# Shaping a Minibinder Against an Rrf2 Family Regulator

The target is a BadM/Rrf2 family transcriptional regulator from the Terrabacteria group, or possibly one domain of it.

Target sequence: MKFSISIEHALHCLMYMVDVEENKSIGIRDLAEFQGISASYLSKTFTRLAKAHIVLSSPGVKGGYRLARTPEAISFWDIVEAIEGKDPFFRCQEVRFGSPVLKELGALDANDKSPCLISGVMHQGEAEMKRYLSKKTLRWLHDEVFEHAFTDKQRQLTVEWFARHSW

The site is mostly helical, bringing residues near the start of the chain together with a stretch near its end. It offers aromatic and aliphatic surfaces alongside polar and charged side chains. The binder is a 66-residue minibinder that meets it with two helices.

Starting binder sequence: MTEEEKQRRTNKLEERAERLLKAAKSGKLGPEEEREAWKEAGKALQAMMILFQQVYQERKEREEQQ

Folding the sequences together gives this model.
Amino acid sequence: MKFSISIEHALHCLMYMVDVEENKSIGIRDLAEFQGISASYLSKTFTRLAKAHIVLSSPGVKGGYRLARTPEAISFWDIVEAIEGKDPFFRCQEVRFGSPVLKELGALDANDKSPCLISGVMHQGEAEMKRYLSKKTLRWLHDEVFEHAFTDKQRQLTVEWFARHSW
Amino acid sequence: MTEEEKQRRTNKLEERAERLLKAAKSGKLGPEEEREAWKEAGKALQAMMILFQQVYQERKEREEQQ
């Protein structure tokens, strides 16, 4: 299992969009230029975010995006899900039911729905990751960076840049 | 790169971004030069963000180990 780099790009862009005025949008080309990444690649990422209702596209010639939810209502897991999909990373194959020895011994009970130890460990690991990432919101990320890591001056310069490039 | 060096480079990028934003807002540049100044300010701000987040994370990890 490997998370797409698109998740990191999305989180960086969305973090900056928290300070963009609620009714204003910012264009993909400006976001991509600021991040130093391909505009066509970022556009694909934002299409997925829009499909998941994390951002709203603005119609028109310039094409832009704004947050569809408050920053408190957007988790890291929401972004992972939007980009990677909702299917589990681990699919249990029920390996025990393919065992000729267990079949011969009559040790397979069709009514026994217990997953094997391996499947159980994998599903629990996935659930713990989902739980952890669901607690990390876009608001938390924004505040961690701009209220704890950045000086007021650094924040103001950055906010000013995005204000100039939003409409 | 040491934390002190990253901080020094972050300070220089901040100063560069401030100069570029001031020039871009001055009304004294032609349209192409104004556009370029905004673009270069964005590059400086992005680089500043990367370096400063590295310093912040390194400092936080060091404090958690103590």

Every structure and binding outcome here comes from computation, not from experiment. A script chooses the changes, and each variant is compared with its parent, the best design up to that point. Changes always refer to binder residues.

## 1. What does p.Phe52Gln do?

This variant is predicted to bind better and becomes the parent. On the binder's second helix, Phe52 rests against target Ala149 and Phe150. Glutamine keeps the Phe150 contact and forms hydrogen bonds to target Gln154 and the Ala149 backbone. Nearby, binder Met49 shifts toward target Phe34 and Thr158, while some neighboring contacts lapse. A slimmer side chain may simply fit better than the ring, so the new bonds need not be the cause.

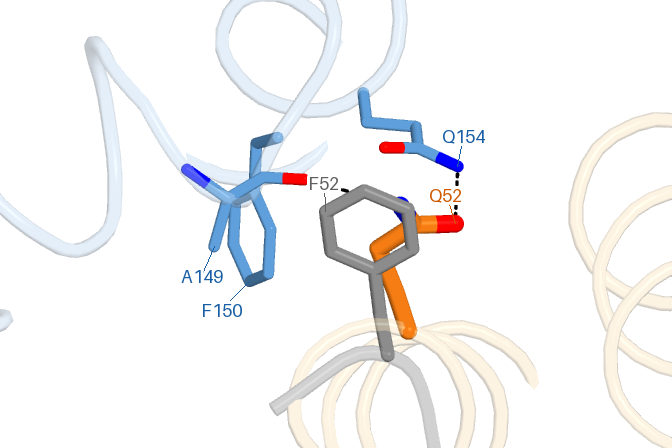
The p.Phe52Gln change, with the old side chain in gray, the new one in orange, and target Ala149, Phe150 and Gln154 in blue. Here and below, any dashes link polar atoms that lie close in one sampled model; the text counts only contacts that most of the models share.

## 2. How do p.Glu18Arg and p.Met49Phe fare together?

The pair is predicted to bind worse, so the parent stays. On the first helix, Glu18 forms a salt bridge with target Lys153, whereas arginine puts like charges side by side. On the second, Phe49 reaches target His12, Met15 and Val145 but leaves Phe34 and Thr158. Repulsion, added bulk or both could be responsible.

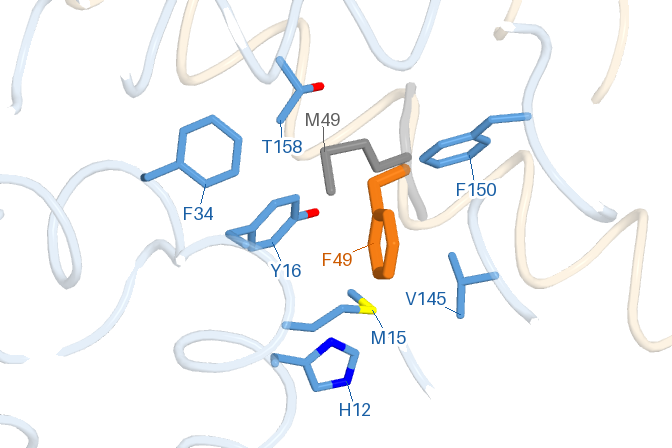
The p.Met49Phe change among target His12, Met15, Tyr16, Phe34, Val145, Phe150 and Thr158.

## 3. What follows from p.Glu18Asn, p.Lys25His and p.Met48Phe?

Predicted binding is far worse, and all three are dropped. The first helix gives up its salt bridges to target Lys153 and Glu160, although His25 still hydrogen-bonds to the latter. On the second helix, Phe48 adds contact with target Phe150, while binder Gln52 loses hold of target Gln154. Lost charge pairing is a plausible cost, but no change is isolated.

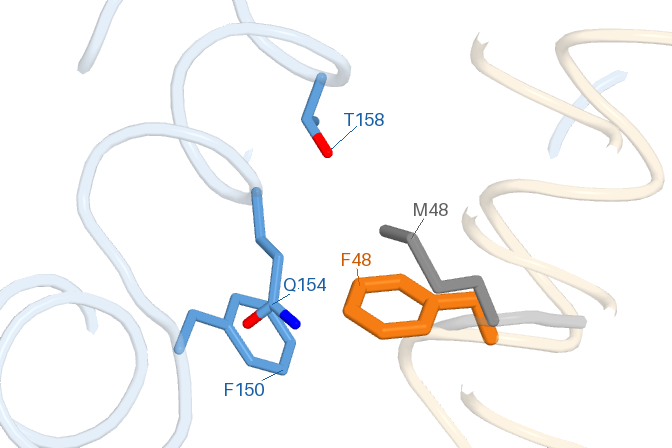
The p.Met48Phe change beside target Phe150, Gln154 and Thr158.

## 4. What happens with p.Leu21Arg?

The variant is predicted to bind worse and is set aside. Leu21, on the first helix, lies against target Leu157. Arginine trades that contact for a salt bridge to target Glu160. Since that glutamate already pairs with binder Lys25, another partner may not repay the lost hydrophobic contact.

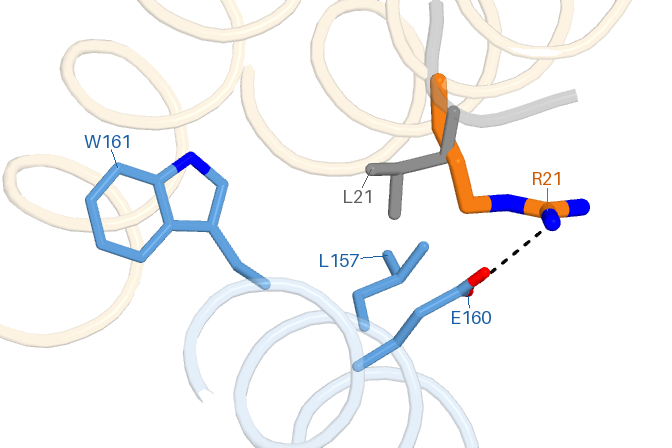
The p.Leu21Arg change with target Leu157, Glu160 and Trp161.

## 5. Where do p.Glu18Phe, p.Lys25Leu and p.Glu34Asp lead?

They give a design predicted to bind worse, and the parent stands. Phe18 and Leu25 still touch target Lys153 and Glu160, respectively, but cannot pair with their charges. On the second helix, Asp34 turns a glancing contact with target Arg164 into a salt bridge, apparently too little compensation.

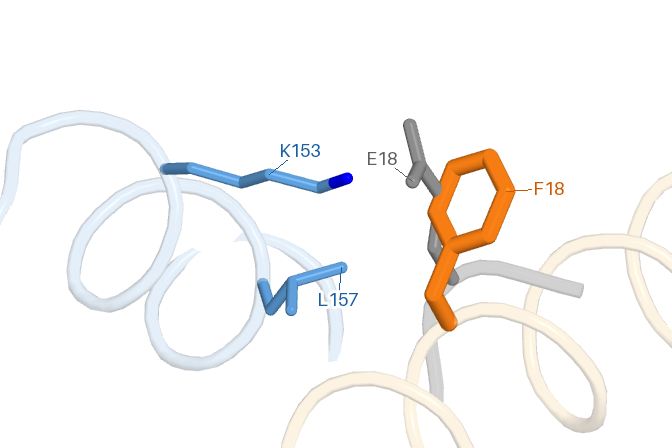
The p.Glu18Phe change next to target Lys153 and Leu157.

## 6. What about p.Met48Arg with p.Met49Ser?

This combination is predicted to bind far worse and is discarded. In the parent, Met48 touches target Gln154, and Met49 nestles among target Tyr16, Phe34, Phe150 and Thr158. The variant cannot be placed reliably on the target, so there are no new contacts to explain the drop.

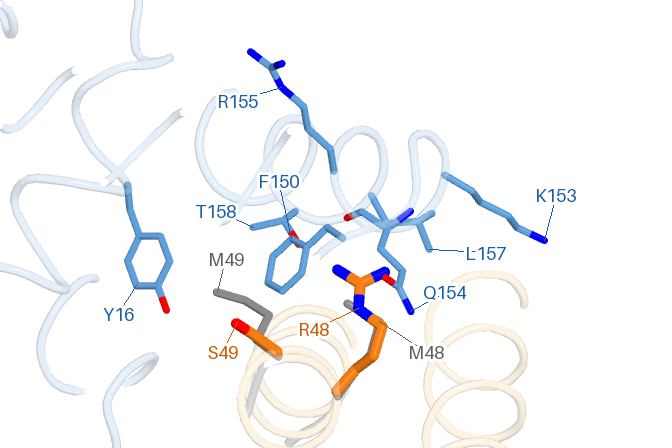
The p.Met48Arg and p.Met49Ser changes laid onto the parent's pose, near target residues including Tyr16, Phe150, Gln154 and Arg155.

## 7. How does p.Tyr56His compare?

Predicted binding is about the same, and tyrosine stays. Late in the second helix, Tyr56 hydrogen-bonds to target Glu144. Histidine bonds to the backbone of target His148 instead. Both rings lie against target His148 and Ala149, which may be what matters here.

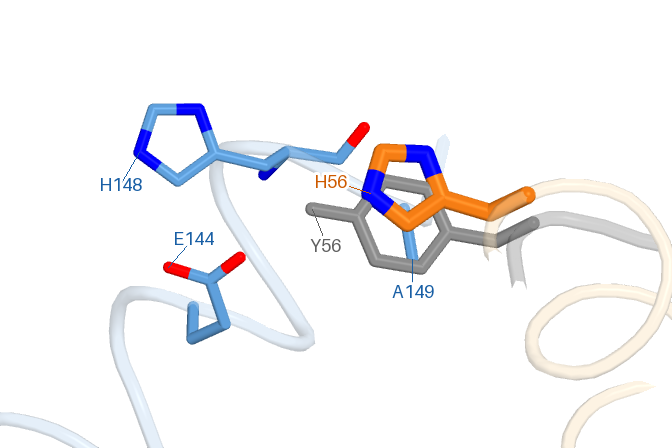
The p.Tyr56His change with target Glu144, His148 and Ala149.

## 8. What comes of p.Glu14Arg and p.Gln53Met?

The variant is predicted to bind much like the parent and is not kept. On the first helix, Arg14 still touches target Lys153 and Gln154, but without glutamate's salt bridge and hydrogen bond. On the second, Met53 retains contact with target Val145 and loses Phe150. These losses may be minor, or the two changes may offset each other.

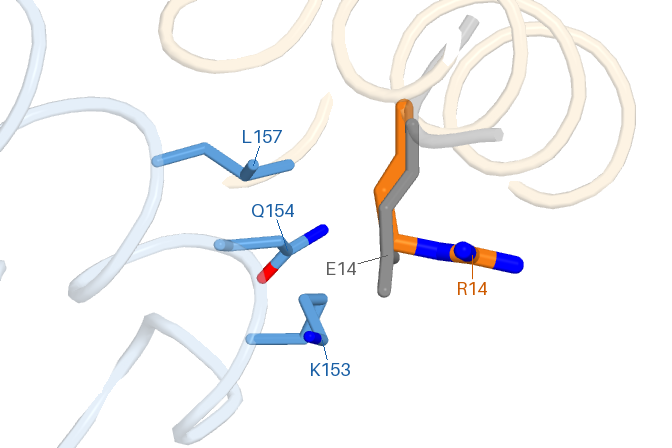
The p.Glu14Arg change beside target Lys153, Gln154 and Leu157.

## 9. What is the effect of p.Leu21Ile and p.Met49Asn?

The design is predicted to bind better, and both changes carry forward. Isoleucine preserves leucine's contact with target Leu157. Asn49 leaves target Phe34, stays against Phe150, and hydrogen-bonds to Tyr16 and Thr158, which methionine only touches. Those two target residues carry hydroxyl groups, so a compact amide plausibly suits them, though the gain cannot be assigned to it alone.

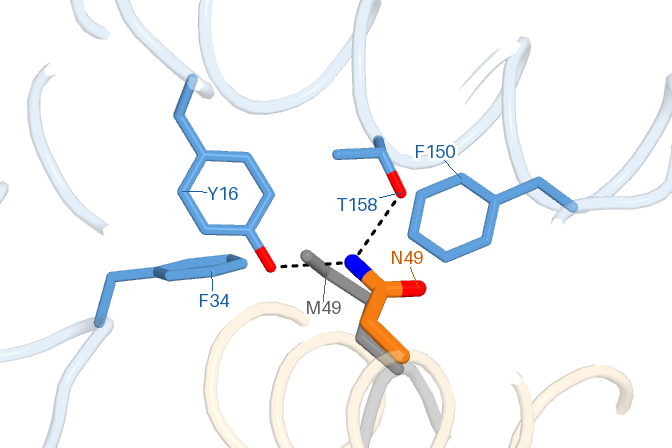
The p.Met49Asn change among target Tyr16, Phe34, Phe150 and Thr158.

## 10. How do p.Thr10Ser, p.Gln46Gly and p.Gln53Met play out?

Better binding is predicted, making this the new parent. Early in the first helix, Ser10 hydrogen-bonds to target Gln154, which threonine only grazes. On the second, Met53 adds target His12 to its Val145 contact, while Gly46 gives up most of glutamine's contact with target Phe34 and Gln35. Binder Ile21 also eases away from target Leu157, and binder Gln52 loses its backbone partner, target Ala149. This mix of gains and losses singles out no cause.

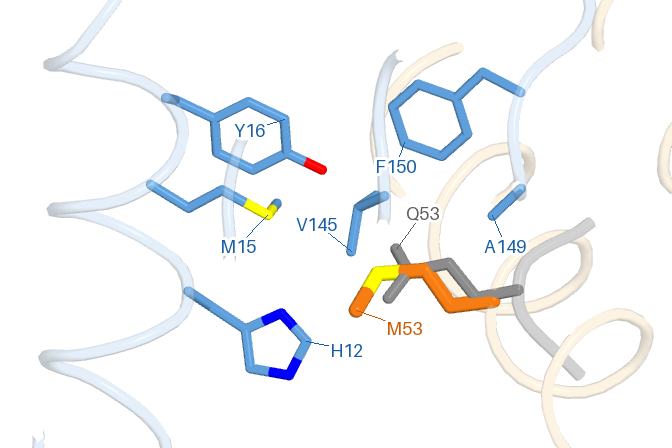
The p.Gln53Met change with target residues including His12, Val145 and Phe150.

## 11. What do p.Glu14Ser, p.Trp38His and p.Met48Tyr do?

With these changes the design is predicted to bind worse, so none is kept. Trp38, on the second helix, spreads across target Trp161, Arg164 and His165. The smaller histidine keeps a backbone hydrogen bond with Trp161 but rests only against Arg164. Ser14 nearly loses touch with target Gln154, and Tyr48 finds no new partner. Binder Ser10 and Gln52 also lose their bonds to Gln154, suggesting a cost spread over several positions.

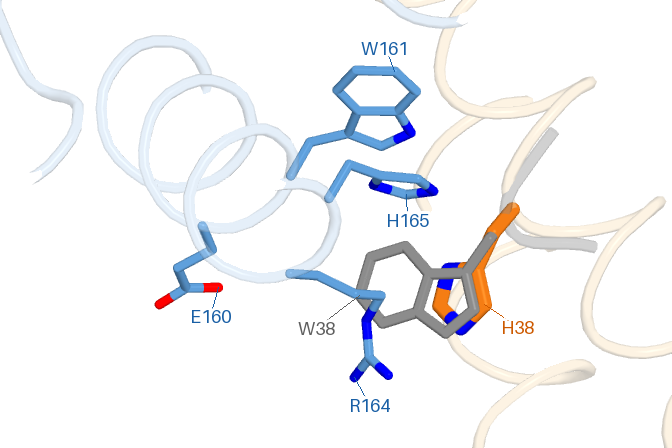
The p.Trp38His change beside target Glu160, Trp161, Arg164 and His165.

## 12. What happens with p.Ile50Val?

The prediction is essentially unchanged, and isoleucine remains. This second-helix residue only brushes target Gln35, and valine makes no lasting contact with the target. There seems to be little to lose here.

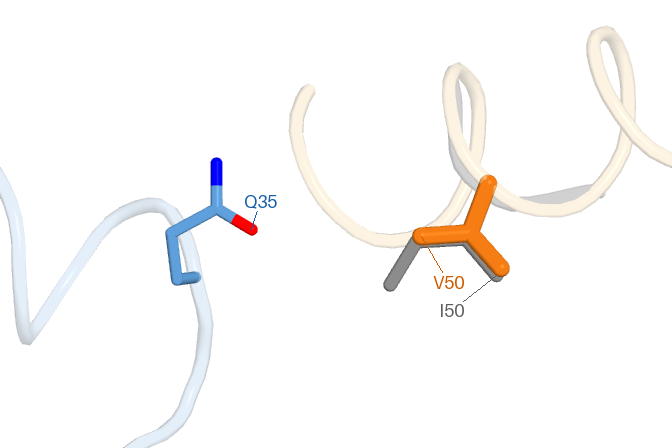
The p.Ile50Val change near target Gln35.

## 13. How does p.Tyr56Phe fare?

It is predicted to bind about as well as the parent, which stays. Removing the hydroxyl ends the hydrogen bond to target Glu144, but the ring still meets Glu144, His148 and Ala149. Together with the histidine variant, this suggests that the ring's contacts matter more than that particular bond.

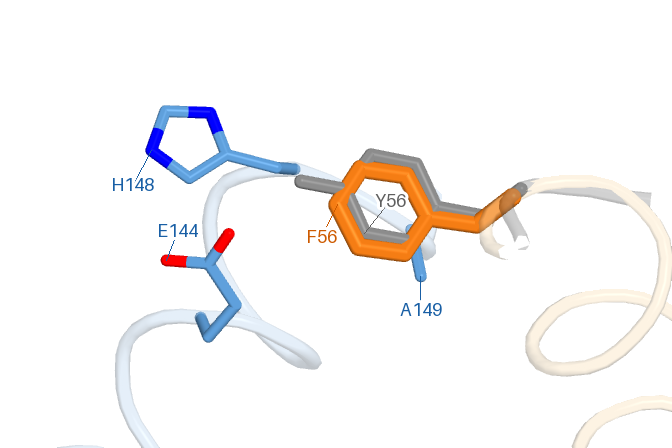
The p.Tyr56Phe change with target Glu144, His148 and Ala149.

## 14. What follows from p.Ile21Thr, p.Leu45Phe and p.Met48Glu?

The trio is predicted to bind far worse and is dropped. Thr21 loses isoleucine's faint contacts. Midway along the second helix, Phe45 meets the same target residues as leucine: Phe34, Leu157 and Trp161. Glu48 remains against target Gln154, which loses hydrogen bonds to binder Ser10 and Glu14 and gains one to binder Asn49. Crowding at position 45 or a partly buried charge at 48 might be costly, but the contacts do not settle it.

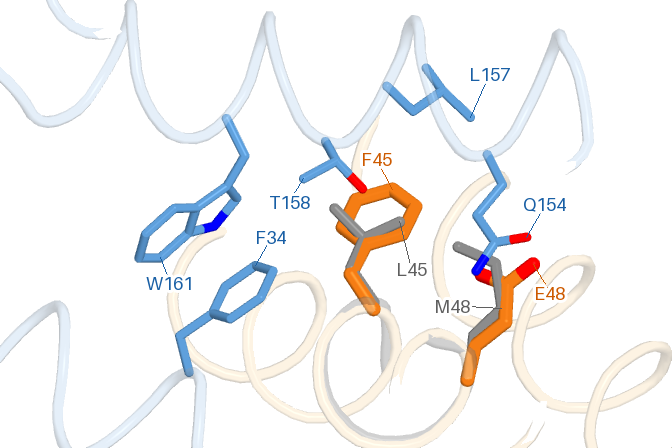
The p.Leu45Phe and p.Met48Glu changes among target Phe34, Gln154, Leu157, Thr158 and Trp161.

## 15. What about p.Gln52Ile?

Predicted binding holds level, so glutamine stays. Isoleucine touches target Ala149, Phe150 and Gln154, but its side chain cannot hydrogen-bond. The earlier gain at this position may therefore owe more to replacing the bulky ring than to adding polarity.

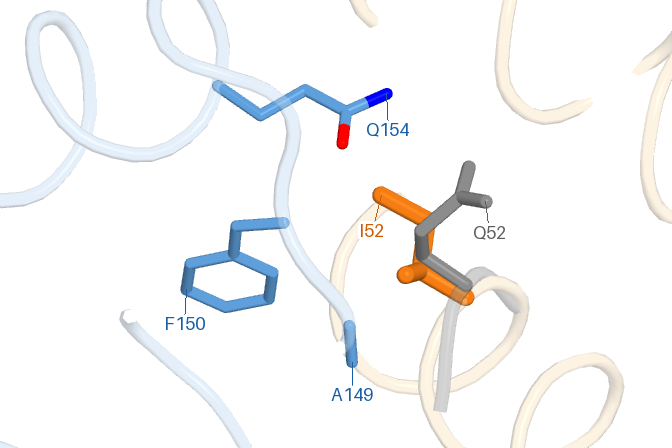
The p.Gln52Ile change next to target Ala149, Phe150 and Gln154.

## 16. Where do p.Glu14Thr and p.Glu18Leu lead?

The variant is predicted to bind comparably and is not carried forward. Thr14 preserves the hydrogen bond to target Gln154. Leu18 keeps contact with target Leu157 but loses the salt bridge to Lys153. That bridge appears dispensable here, perhaps because binder Asn49 and Gln52 gain contacts with target Tyr16 and Ala149, respectively.

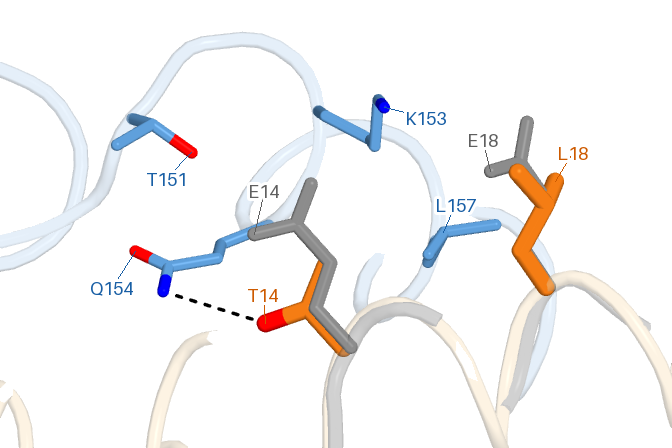
The p.Glu14Thr and p.Glu18Leu changes with target Thr151, Lys153, Gln154 and Leu157.

## 17. What comes of p.Trp38Tyr and p.Asn49Met?

Worse binding is predicted, and the parent stands. Unlike tryptophan, Tyr38 does not lie against target Trp161, although the backbone hydrogen bond survives. Met49 contacts the target's aromatic cluster but gives up the hydrogen bonds to Tyr16 and Thr158. Either loss could account for the result.

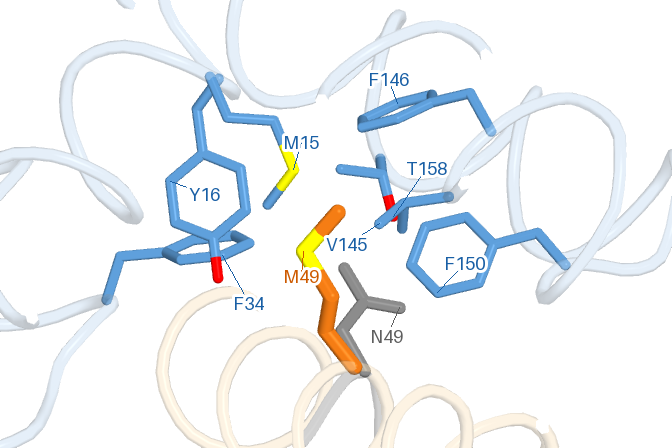
The p.Asn49Met change among target residues including Tyr16, Phe34, Phe146, Phe150 and Thr158.

## 18. What does p.Asn49Tyr do?

This variant is predicted to bind worse, so asparagine stays. Tyrosine hydrogen-bonds to target His12 and touches Met15, Tyr16, Val145 and Phe150, but loses the bonds to Tyr16 and Thr158. As a lone change, it suggests that a well-matched polar group counts for more here than broad contact.

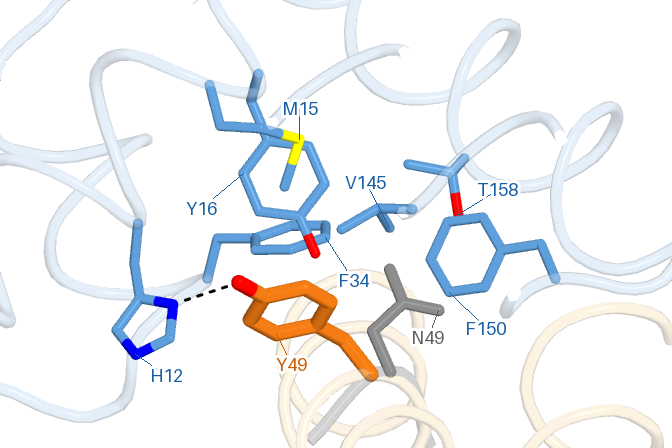
The p.Asn49Tyr change with target residues including His12, Tyr16, Phe150 and Thr158.

## The resulting design

The best design is variant 10, which has a confidently modelled interface and is predicted to bind far better than the start. It carries p.Thr10Ser, p.Leu21Ile, p.Gln46Gly, p.Met49Asn, p.Phe52Gln and p.Gln53Met.

Final binder sequence: MTEEEKQRRSNKLEERAERLIKAAKSGKLGPEEEREAWKEAGKALGAMNILQMQVYQERKEREEQQ

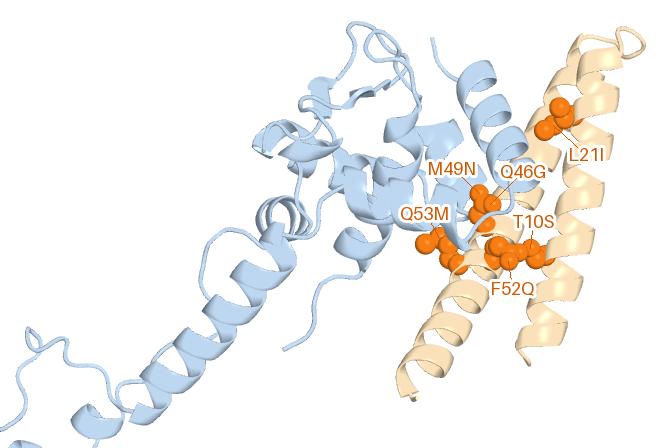
The whole final complex, with the target in pale blue, the binder in pale orange, and side chains that differ from the start as orange spheres.

## What this target wants from a binder

The second helix carries most of the modelled interface. At binder position 49, the predictions favor a compact amide that reaches target Tyr16 and Thr158. At 52, they favor glutamine over phenylalanine, with isoleucine an equal alternative, while 56 accepts tyrosine, phenylalanine or histidine. The favored design also has Trp38 against target Trp161, Leu45 against target Phe34 and Leu157, and methionines at 48 and 53, although evidence for these comes only from combined changes.

Along the first helix, the predictions favor an aliphatic residue over arginine at 21. They also lean toward hydrogen-bonding partners for target Gln154 at 10 and 14, and a positive charge at 25 facing target Glu160. Binder Glu18 complements target Lys153, though leucine is tolerated there alongside binder Thr14.

The clearest things to avoid are arginine at 21 and a large aromatic at 49. Combined changes also caution against a positive charge at 18, smaller rings at 38, extra bulk at 45, and charged or aromatic residues at 48.